A binder for this site has to handle several kinds of chemistry at once. Its helices present greasy methionine and alanine side chains alongside charged ones, while the adjoining loop offers polar groups and backbone that give up their water most readily in exchange for well-placed hydrogen bonds. The surface belongs to a winged helix-turn-helix transcriptional regulator from Lacticaseibacillus, and the binder was a nanobody.

Target: MAYSSAQQEALKEFKQDIGHLNALSNTNRQRLIMMLGAAKNNSGVKVSDLADAIGLSQPATSHHLKRLKDIGMVASRHEGNMIYYYLTLDDTIARLERLASALRRQTEEYETGESQDS

Starting nanobody: DVQLQESGGGSVQAGGSLTLSCTASGLSSGFLMSGWYRQAPGKERELIATIMFDGQTFYKDSVQGRFIITRDNTGDNTKSTVTLQMNRLKPEDTAVYYCNTLDRSSGRMTWGQGTRVTVSS

A model of the two together, with the target as the first chain:
């Protein structure tokens, strides 16, 4: 099966963003993102406070935060023996916007009956 | 600085209900999370319920369905009351109950002084 240019773009964006989509699909990670986004301090939020807020153990919470950190959705800083997390969503937002644009172009191509690119 | 005032503890027979209140004052722009913890004699303090800034809640399995955590929604971000409605109380719920509040702007956690709950069989 041959894909159009718009279909190829959409498929490329899905493949590039699968890690980010998978990270966002988990309810605990969604709650962590929401809590970090609501914090009004530049220092971030301690892991122990995040764990208490979502009702998980500190190791389980750290595991979720590492998943988010590995794909660039959050960053950490150390202050003494405490670890604080904060959001770094700019790249993730850009990726989601590109995916949405690619899907929109695919939908527009179908509606106009535009032929497949080679 | 944030100050917490807890109230509502006391003695009740098994199957009864109690309502605990935690009033925070001196918040900067509300709380990020607030929670109720308890400590039974000879045991470590345990988290039993939390409520987040957006109203989402968590309950420990042993209290799920019996305890309800709620917050006021007066719109005054410098003051907040979080309430724990405790129903169908069991002797195992006997403990000192503590609330805490994480100030949204400062990131500081403040703890209440504790209020005793005794459930007799």
């Amino acid at each position: 099966m041959a894909y159009s240019s718009a279909q190829q773009e959409a498929l490329k964006e899905f493949k590039q963003d699968i890690g980010h989509l998978n990270a966002l699909s988990n309810t605990n990670r969604q709650r962590l993102i929401m809590m970090l986004g609501a914090a009004k301090n530049n220092s971030g939020v301690k892991v122990s406070d995040l764990a208490d807020a979502i009702g998980l153990s500190q190791p389980a919470t750290s595991h979720h935060l590492k998943r988010l950190k590995d794909i660039g959705m959050v960053a950490s800083r150390h202050e003494g023996n405490m670890i604080y997390y904060y959001l770094t969503l700019d790249d993730t937002i850009a990726r989601l916007e590109r995916l949405a644009s690619a899907l929109r172009r695919q939908t527009e191509e179908y509606e106009t009956g535009e032929s497949q690119d080679s | 600085d944030v100050q917490l005032q807890e109230s509502g503890g006391g003695s009740v027979q098994a199957g009864g209900s109690l309502t605990l209140s935690c009033t925070a004052s001196g918040l900067s722009s509300g709380f990020l999370m607030s929670g109720w913890y308890r400590q039974a004699p000879g045991k470590e303090r345990e988290l039993i319920a939390t409520i987040m800034f957006d109203g989402q809640t968590f309950y420990k399995d042993s209290v799920q369905g019996r305890f309800i955590i709620t917050r006021d929604n007066t719109g005054d971000n410098t003051k907040s009351t979080v309430t724990l409605q405790m129903n169908r109380l069991k002797p195992e719920d006997t403990a000192v109950y503590y609330c805490n509040t994480l100030d949204r702007s400062s990131g500081r956690m403040t703890w209440g002084q504790g209020t005793r709950v005794t459930v007799s069989s």

All structures and outcomes here were computed, and none has been tested in the lab. Residues are numbered sequentially along each chain, without an antibody numbering scheme.

At the start, the nanobody's CDR1 and CDR2 loops covered the target's Met34, Met35, Ala38 and Ala53. Its framework met the target's Asp52, and CDR3 reached the target's Asp49 and Lys40. Each step mutated the running best, initially this design, and was compared with it.

Step 1 tried L102I in CDR3, and predicted affinity decreased. Leucine had rested against the target's Asp49, and isoleucine did too. The contacts leave the loss unexplained, though branching nearer the backbone may have suited the loop less well.

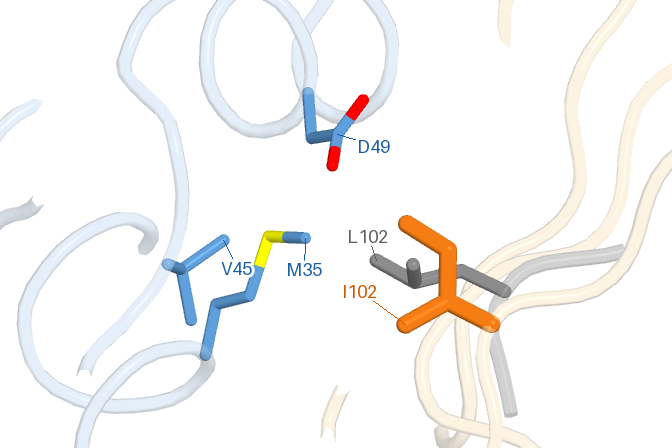
L102I near the target's Met35, Val45 and Asp49, with the old side chain gray, the new one orange and target residues blue. In every panel, a dashed line is a polar contact in that particular model; some don't hold up in repeat predictions, and the text doesn't count them.

In step 2, the CDR3 mutation R104T was strongly disfavored by the calculation. Arg104 had hydrogen bonded to the backbone of the target's Ala38 and lain along Lys40, pairing with it backbone to backbone. With threonine, the nanobody could not be placed reliably. Arginine's reach and bonding were apparently worth more than any repulsion from that positively charged lysine.

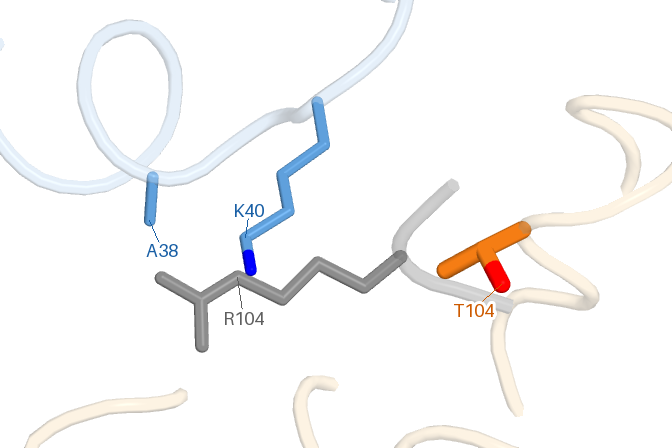
R104T overlaid on the earlier pose, with the target's Ala38 and Lys40.

Step 3 combined F58M in CDR2 with L102Y, and computed binding fell sharply. Phe58 had leaned on the target's Gly55, and Leu102 on Asp49. The variant had no dependable binding geometry, so either the loss of a flat ring at 58 or the arrival of one at 102 could have been responsible.

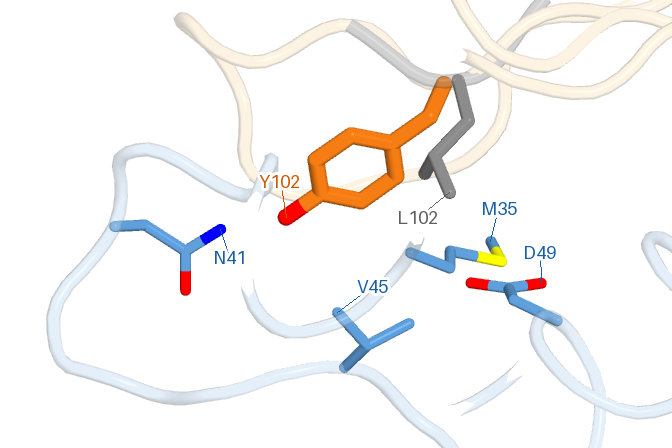
L102Y superimposed on the earlier pose, near the target's Met35, Val45 and Asp49.

M52P in CDR2 and R104D, paired in step 4, were predicted to bind far worse. The binder's Met52 had touched the target's Met35, and the new complex was too uncertain to read. Proline restricts the backbone, and aspartate, despite a charge complementary to the target's Lys40, cannot donate arginine's side-chain hydrogen bond. Either might have done the damage.

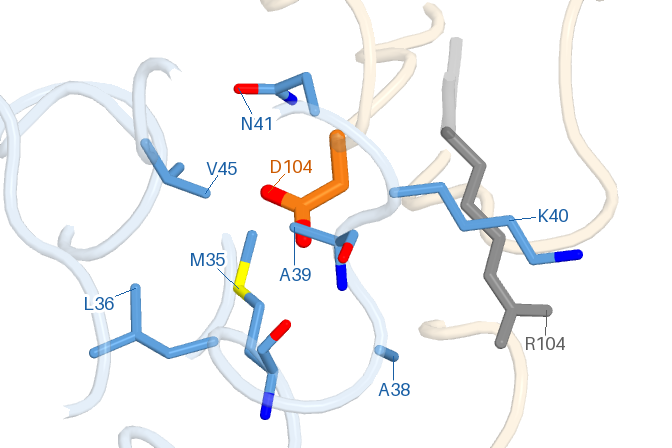
R104D overlaid on the earlier pose, beside the target's Ala38, Ala39 and Lys40.

Step 5 brought L32M in CDR1 and M109Y in CDR3, which together were expected to reduce affinity greatly. Leu32 had nestled among the target's Met35, Ala38, Ala39 and Val45, whereas Met109 only grazed Asp49. No trustworthy pose emerged, and this step alone could not separate a floppier side chain at 32 from a bulkier one at 109.

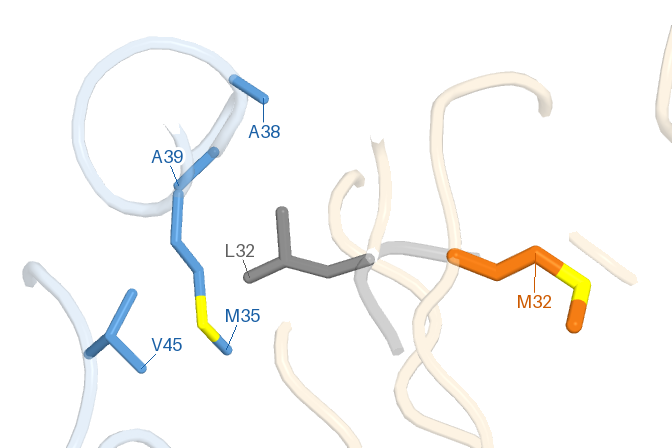
L32M on the earlier pose, among the target's Met35, Ala38, Ala39 and Val45.

Step 6 made M109Y by itself, and predicted affinity again dropped steeply. Methionine's contact with the target's Asp49 had been marginal, yet tyrosine left the docking unresolved, perhaps because a rigid ring could not fit where a flexible chain had. This mutation was enough to account for step 5, leaving L32M unjudged.

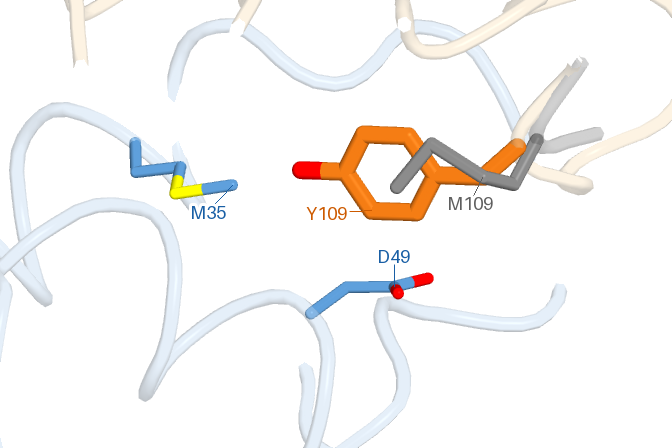
M109Y superimposed on the earlier pose, with the target's Met35 and Asp49.

For step 7, L32K with F58Y, computed binding went far down. The model found no convincing arrangement. Putting a charge into the nonpolar patch around the target's Met35 and Ala38 is a plausible cause, but the added hydroxyl at 58, formerly beside the target's Gly55, cannot be excluded. The starting design remained the running best.

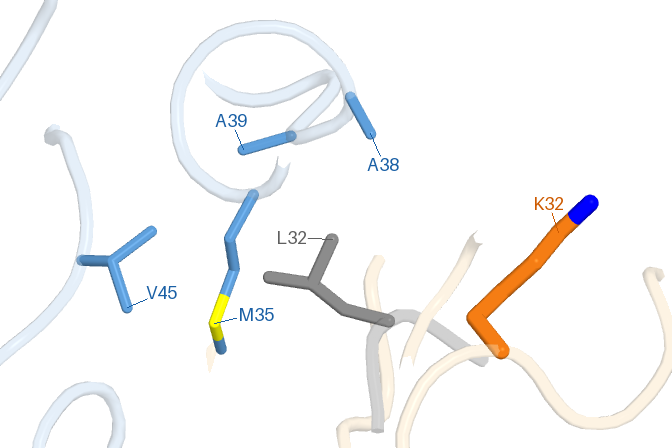
L32K overlaid on the earlier pose, facing the target's Met35, Ala38, Ala39 and Val45.

Step 8 joined M52Y to S105G in CDR3, and the calculation favored the pair. Tyr52 kept methionine's contact with the target's Met35, reached Arg31 and hydrogen bonded to the backbone of Ala53. Ser105 had only brushed the target's Lys40 and Asn41, but glycine bonded to Asn41 through its backbone. Either new bond could have helped.

Elsewhere, the binder's Tyr37 moved its hydrogen bond from the side chain of the target's Asp52 to its backbone. The binder's Met33 and Leu47 left that aspartate, Leu47 met the target's Gly55, and Leu102 settled against the target's Val45. Both mutations were carried forward.

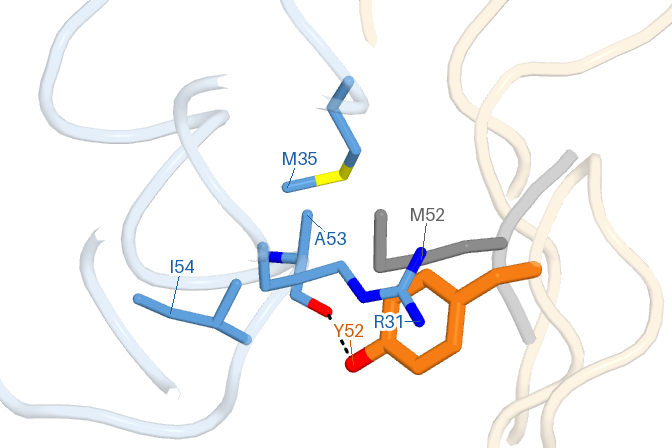
M52Y with the target's Arg31, Met35, Ala53 and Ile54.

F31I in CDR1, step 9, left predicted affinity essentially unchanged. Neither side chain made steady contact with the target, which probably explains the indifference, although the binder's Arg104 stopped leaning on the target's Ala38. The running best kept its phenylalanine.

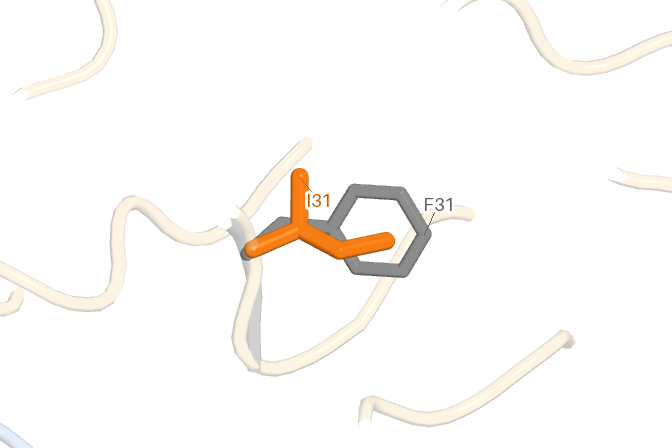
F31I, with no target residue close enough to be drawn.

Step 10 put F53Y in CDR2 together with L102I, and the result was predicted to bind much worse. The binder's Phe53 had covered the target's Met34, Met35 and Ala38, while Leu102 touched Val45. The variant's placement was unreliable. A hydroxyl may be unwelcome on that greasy patch, but L102I had already been disfavored alone, so the blame cannot rest on tyrosine with certainty.

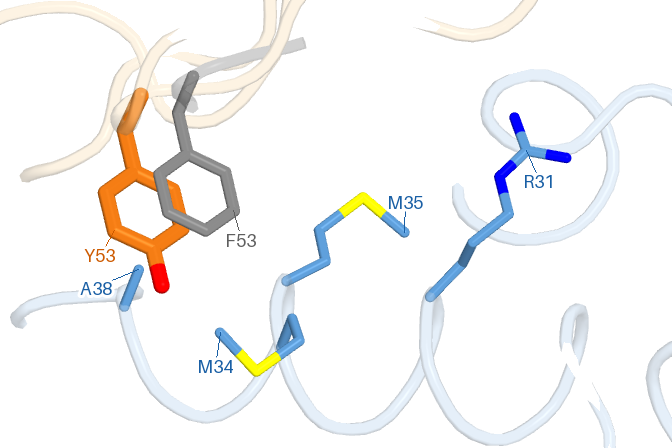
F53Y near the target's Arg31, Met34, Met35 and Ala38.

In step 11, L32Y was expected to reduce affinity substantially. Leucine had fitted against the target's Met35, Ala38 and Ala39, and tyrosine yielded no credible complex. Alanines let a partner approach closely, so there was probably too little room for a large ring with a polar tip.

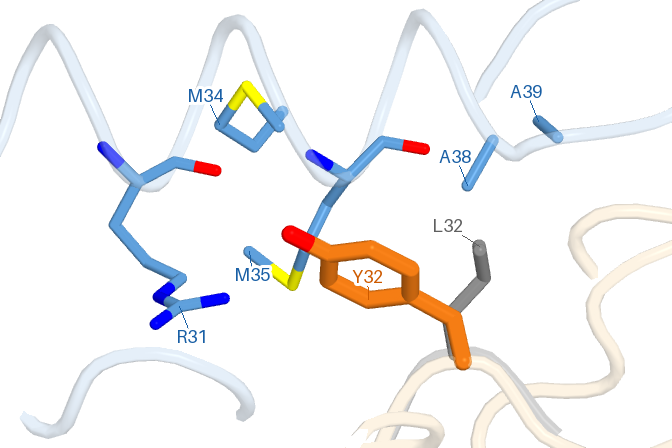
L32Y overlaid on the earlier pose, near the target's Met35, Ala38 and Ala39.

With F53V and the CDR3 mutation G107N in step 12, computed binding went up. Val53 retained only the target's Ala38, while the neighboring binder residue Asp54 picked up Met34. Gly107 had merely skimmed the target's loop, but asparagine hydrogen bonded to Asn41, Ser43 and the backbone of Gly44, and lay against Gly44 and Val45. The binder's Ser29 also reached the target's Lys40.

An amide both donates and accepts hydrogen bonds, making it a natural partner for this loop, though neither mutation was tested alone. The pair became part of the running best.

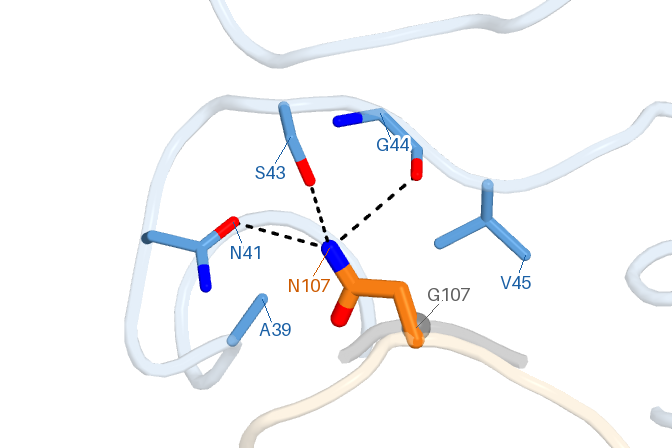
G107N beside the target's Asn41, Ser43, Gly44 and Val45.

Step 13 introduced G105F and N107Y, which the calculation heavily disfavored. Both binder positions had been hydrogen bonded to the target's loop around Asn41, and no clear pose survived. The rings may have crowded that loop, and tyrosine could hardly reproduce the compact amide's bonds.

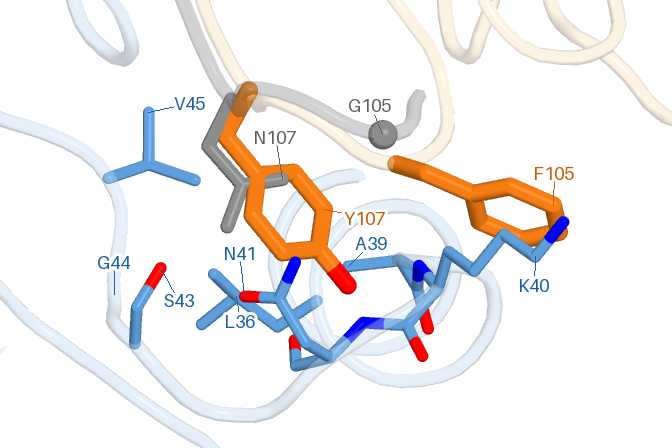
G105F and N107Y on the earlier pose, along the target's loop from Ala39 to Val45.

Predicted affinity decreased sharply with S29P in CDR1, step 14. Serine had touched the target's Lys40, and proline left the binding mode uncertain. So modest a contact hardly explains the loss, which may instead reflect proline distorting the loop that carries the binder's Leu32.

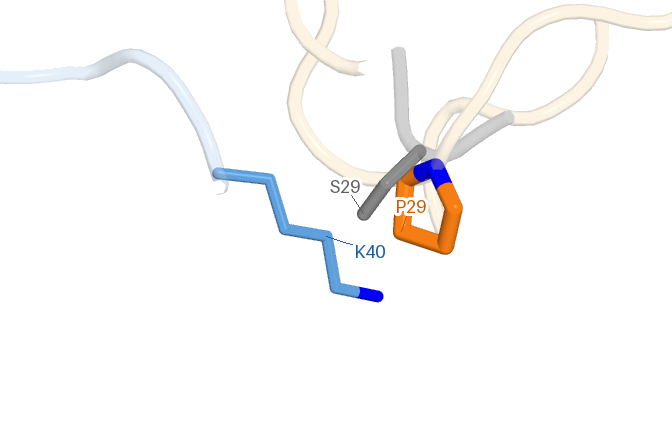
S29P superimposed on the earlier pose, with the target's Lys40.

Step 15 paired M33V in CDR1 with T50I in CDR2, and the design was predicted to bind far worse. Valine kept methionine's contacts with the target's Met35 and Ala53. Thr50, originally bonded to the backbone of that alanine, by now only grazed it, and isoleucine met the target's Ile54. However, the binder's Tyr52, Val53 and Asp54 lost the target's Met35, Ala38 and Met34, respectively. One new greasy contact apparently came at the expense of the wider CDR2 fit.

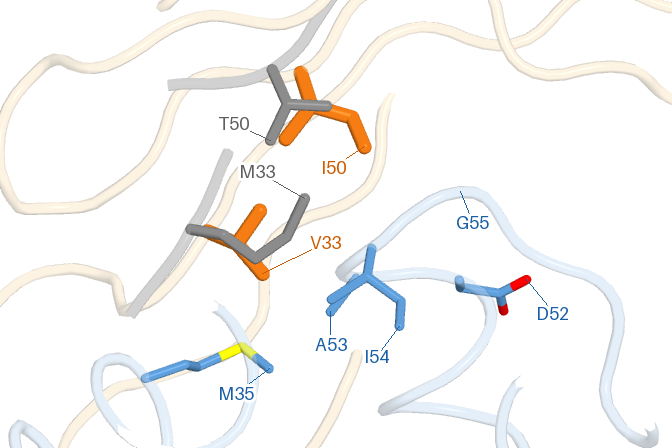
M33V and T50I near the target's Met35, Ala53 and Ile54.

Step 16 tried Y52F, and computed binding went down. Phenylalanine still lay against the target's Arg31 and Met35 and even added Met34, but the hydrogen bond to Ala53's backbone vanished. The binder's Arg104 also slipped off the target's Ala39. Since only a hydroxyl had been removed, its bond probably contributed to tyrosine's advantage.

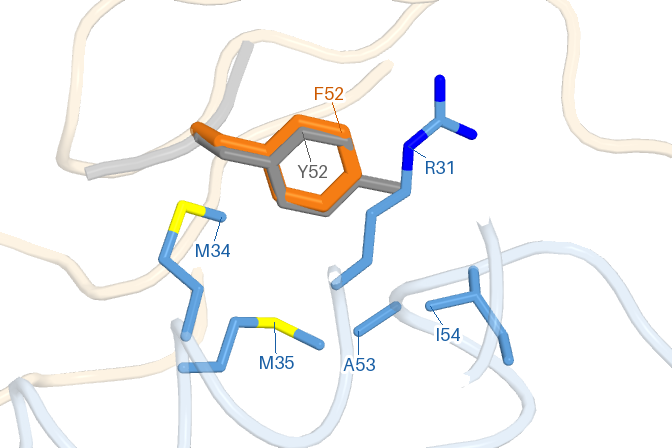
Y52F with the target's Arg31, Met34, Met35 and Ala53.

T50E and D54V, both in CDR2, made up step 17 and were expected to reduce affinity severely. The binder's Thr50 had sat at the edge of the target's Ala53, and its Asp54 against the target's Met34. The new geometry was too doubtful to interpret. Glutamate may have been too long or too charged for its spot, or the loop may have needed its aspartate.

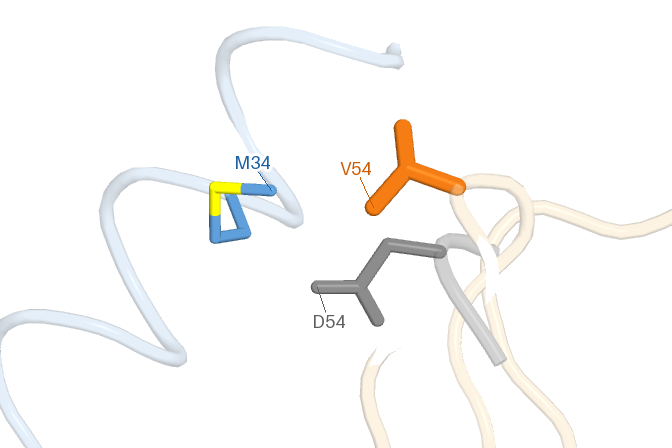
D54V beside the target's Met34.

In step 18, G105I was disfavored by the calculation. Isoleucine preserved the backbone hydrogen bond to the target's Asn41 and added contact with Lys40, while the binder's Arg104 lost the target's Ala39. Glycine's small size and backbone freedom seem to have mattered more than the extra contact.

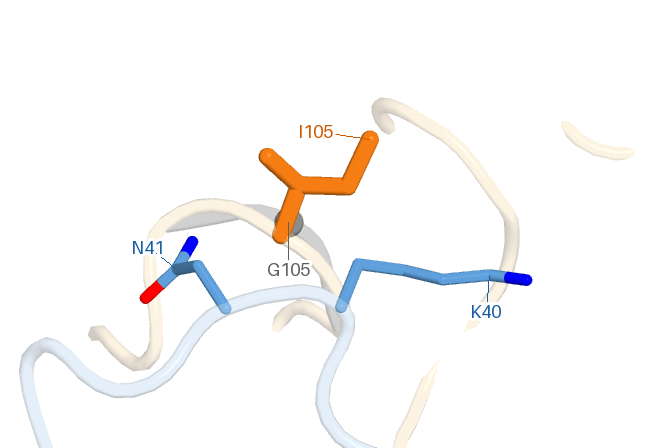
G105I with the target's Lys40 and Asn41.

Step 19 made T50S, and predicted affinity increased. Threonine had scarcely reached the target's Ala53, and serine had no steady target contact. The binder's Met33 also lost the target's Met35, and Arg104 no longer leaned on Ala38, though it still bonded to that backbone. The contacts do not explain the gain, but dropping a methyl may have eased crowding. Serine was kept.

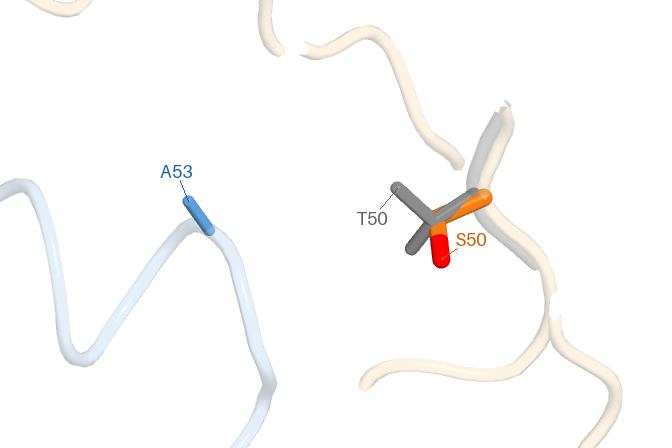
T50S near the target's Ala53.

That design was the best overall, carrying T50S, M52Y, F53V, S105G and G107N. It had a confidently modelled interface and was predicted to bind far better than the start.

Final nanobody: DVQLQESGGGSVQAGGSLTLSCTASGLSSGFLMSGWYRQAPGKERELIASIYVDGQTFYKDSVQGRFIITRDNTGDNTKSTVTLQMNRLKPEDTAVYYCNTLDRGSNRMTWGQGTRVTVSS

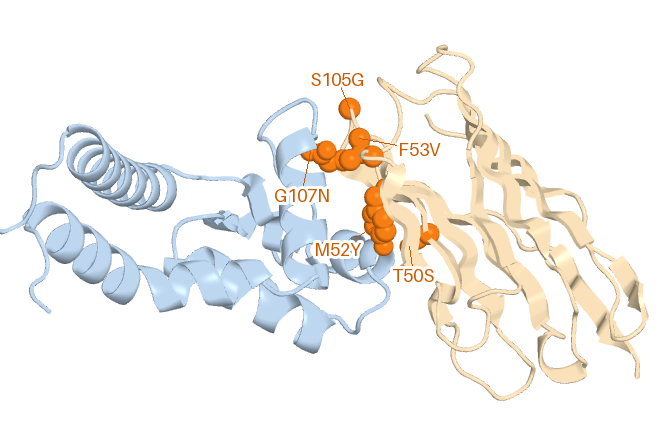
The final complex, with the target pale blue, the binder pale orange and side chains that differ from the start as orange spheres.

Against this target's helices, the predictions favor well-fitted nonpolar side chains backed by hydrogen bonds to the target's backbone. The binder's Leu32 suits the patch at Met35, Ala38 and Ala39, with Val53 beside it. Tyrosine at binder position 52 covers the target's Arg31 and Met35 while bonding to Ala53, and a small serine is preferred at 50. The binder's Tyr37, Met109 and Trp111 surround the target's Asp52.

Along the target's loop, the predictions favor a long hydrogen bond donor, arginine, at binder position 104, glycine at 105 beside Asn41, and leucine at 102 against Val45. Asparagine at 107 matches the target's Ser43 and Gly44, though it was favored only together with Val53. The calculations argue against tyrosine at binder positions 32 and 109, proline at 29, isoleucine at 102 or 105, shortening Arg104 and removing the hydroxyl of Tyr52. Bulky or charged residues at 50 and rings at 105 and 107 also look risky, although those were tried only in pairs.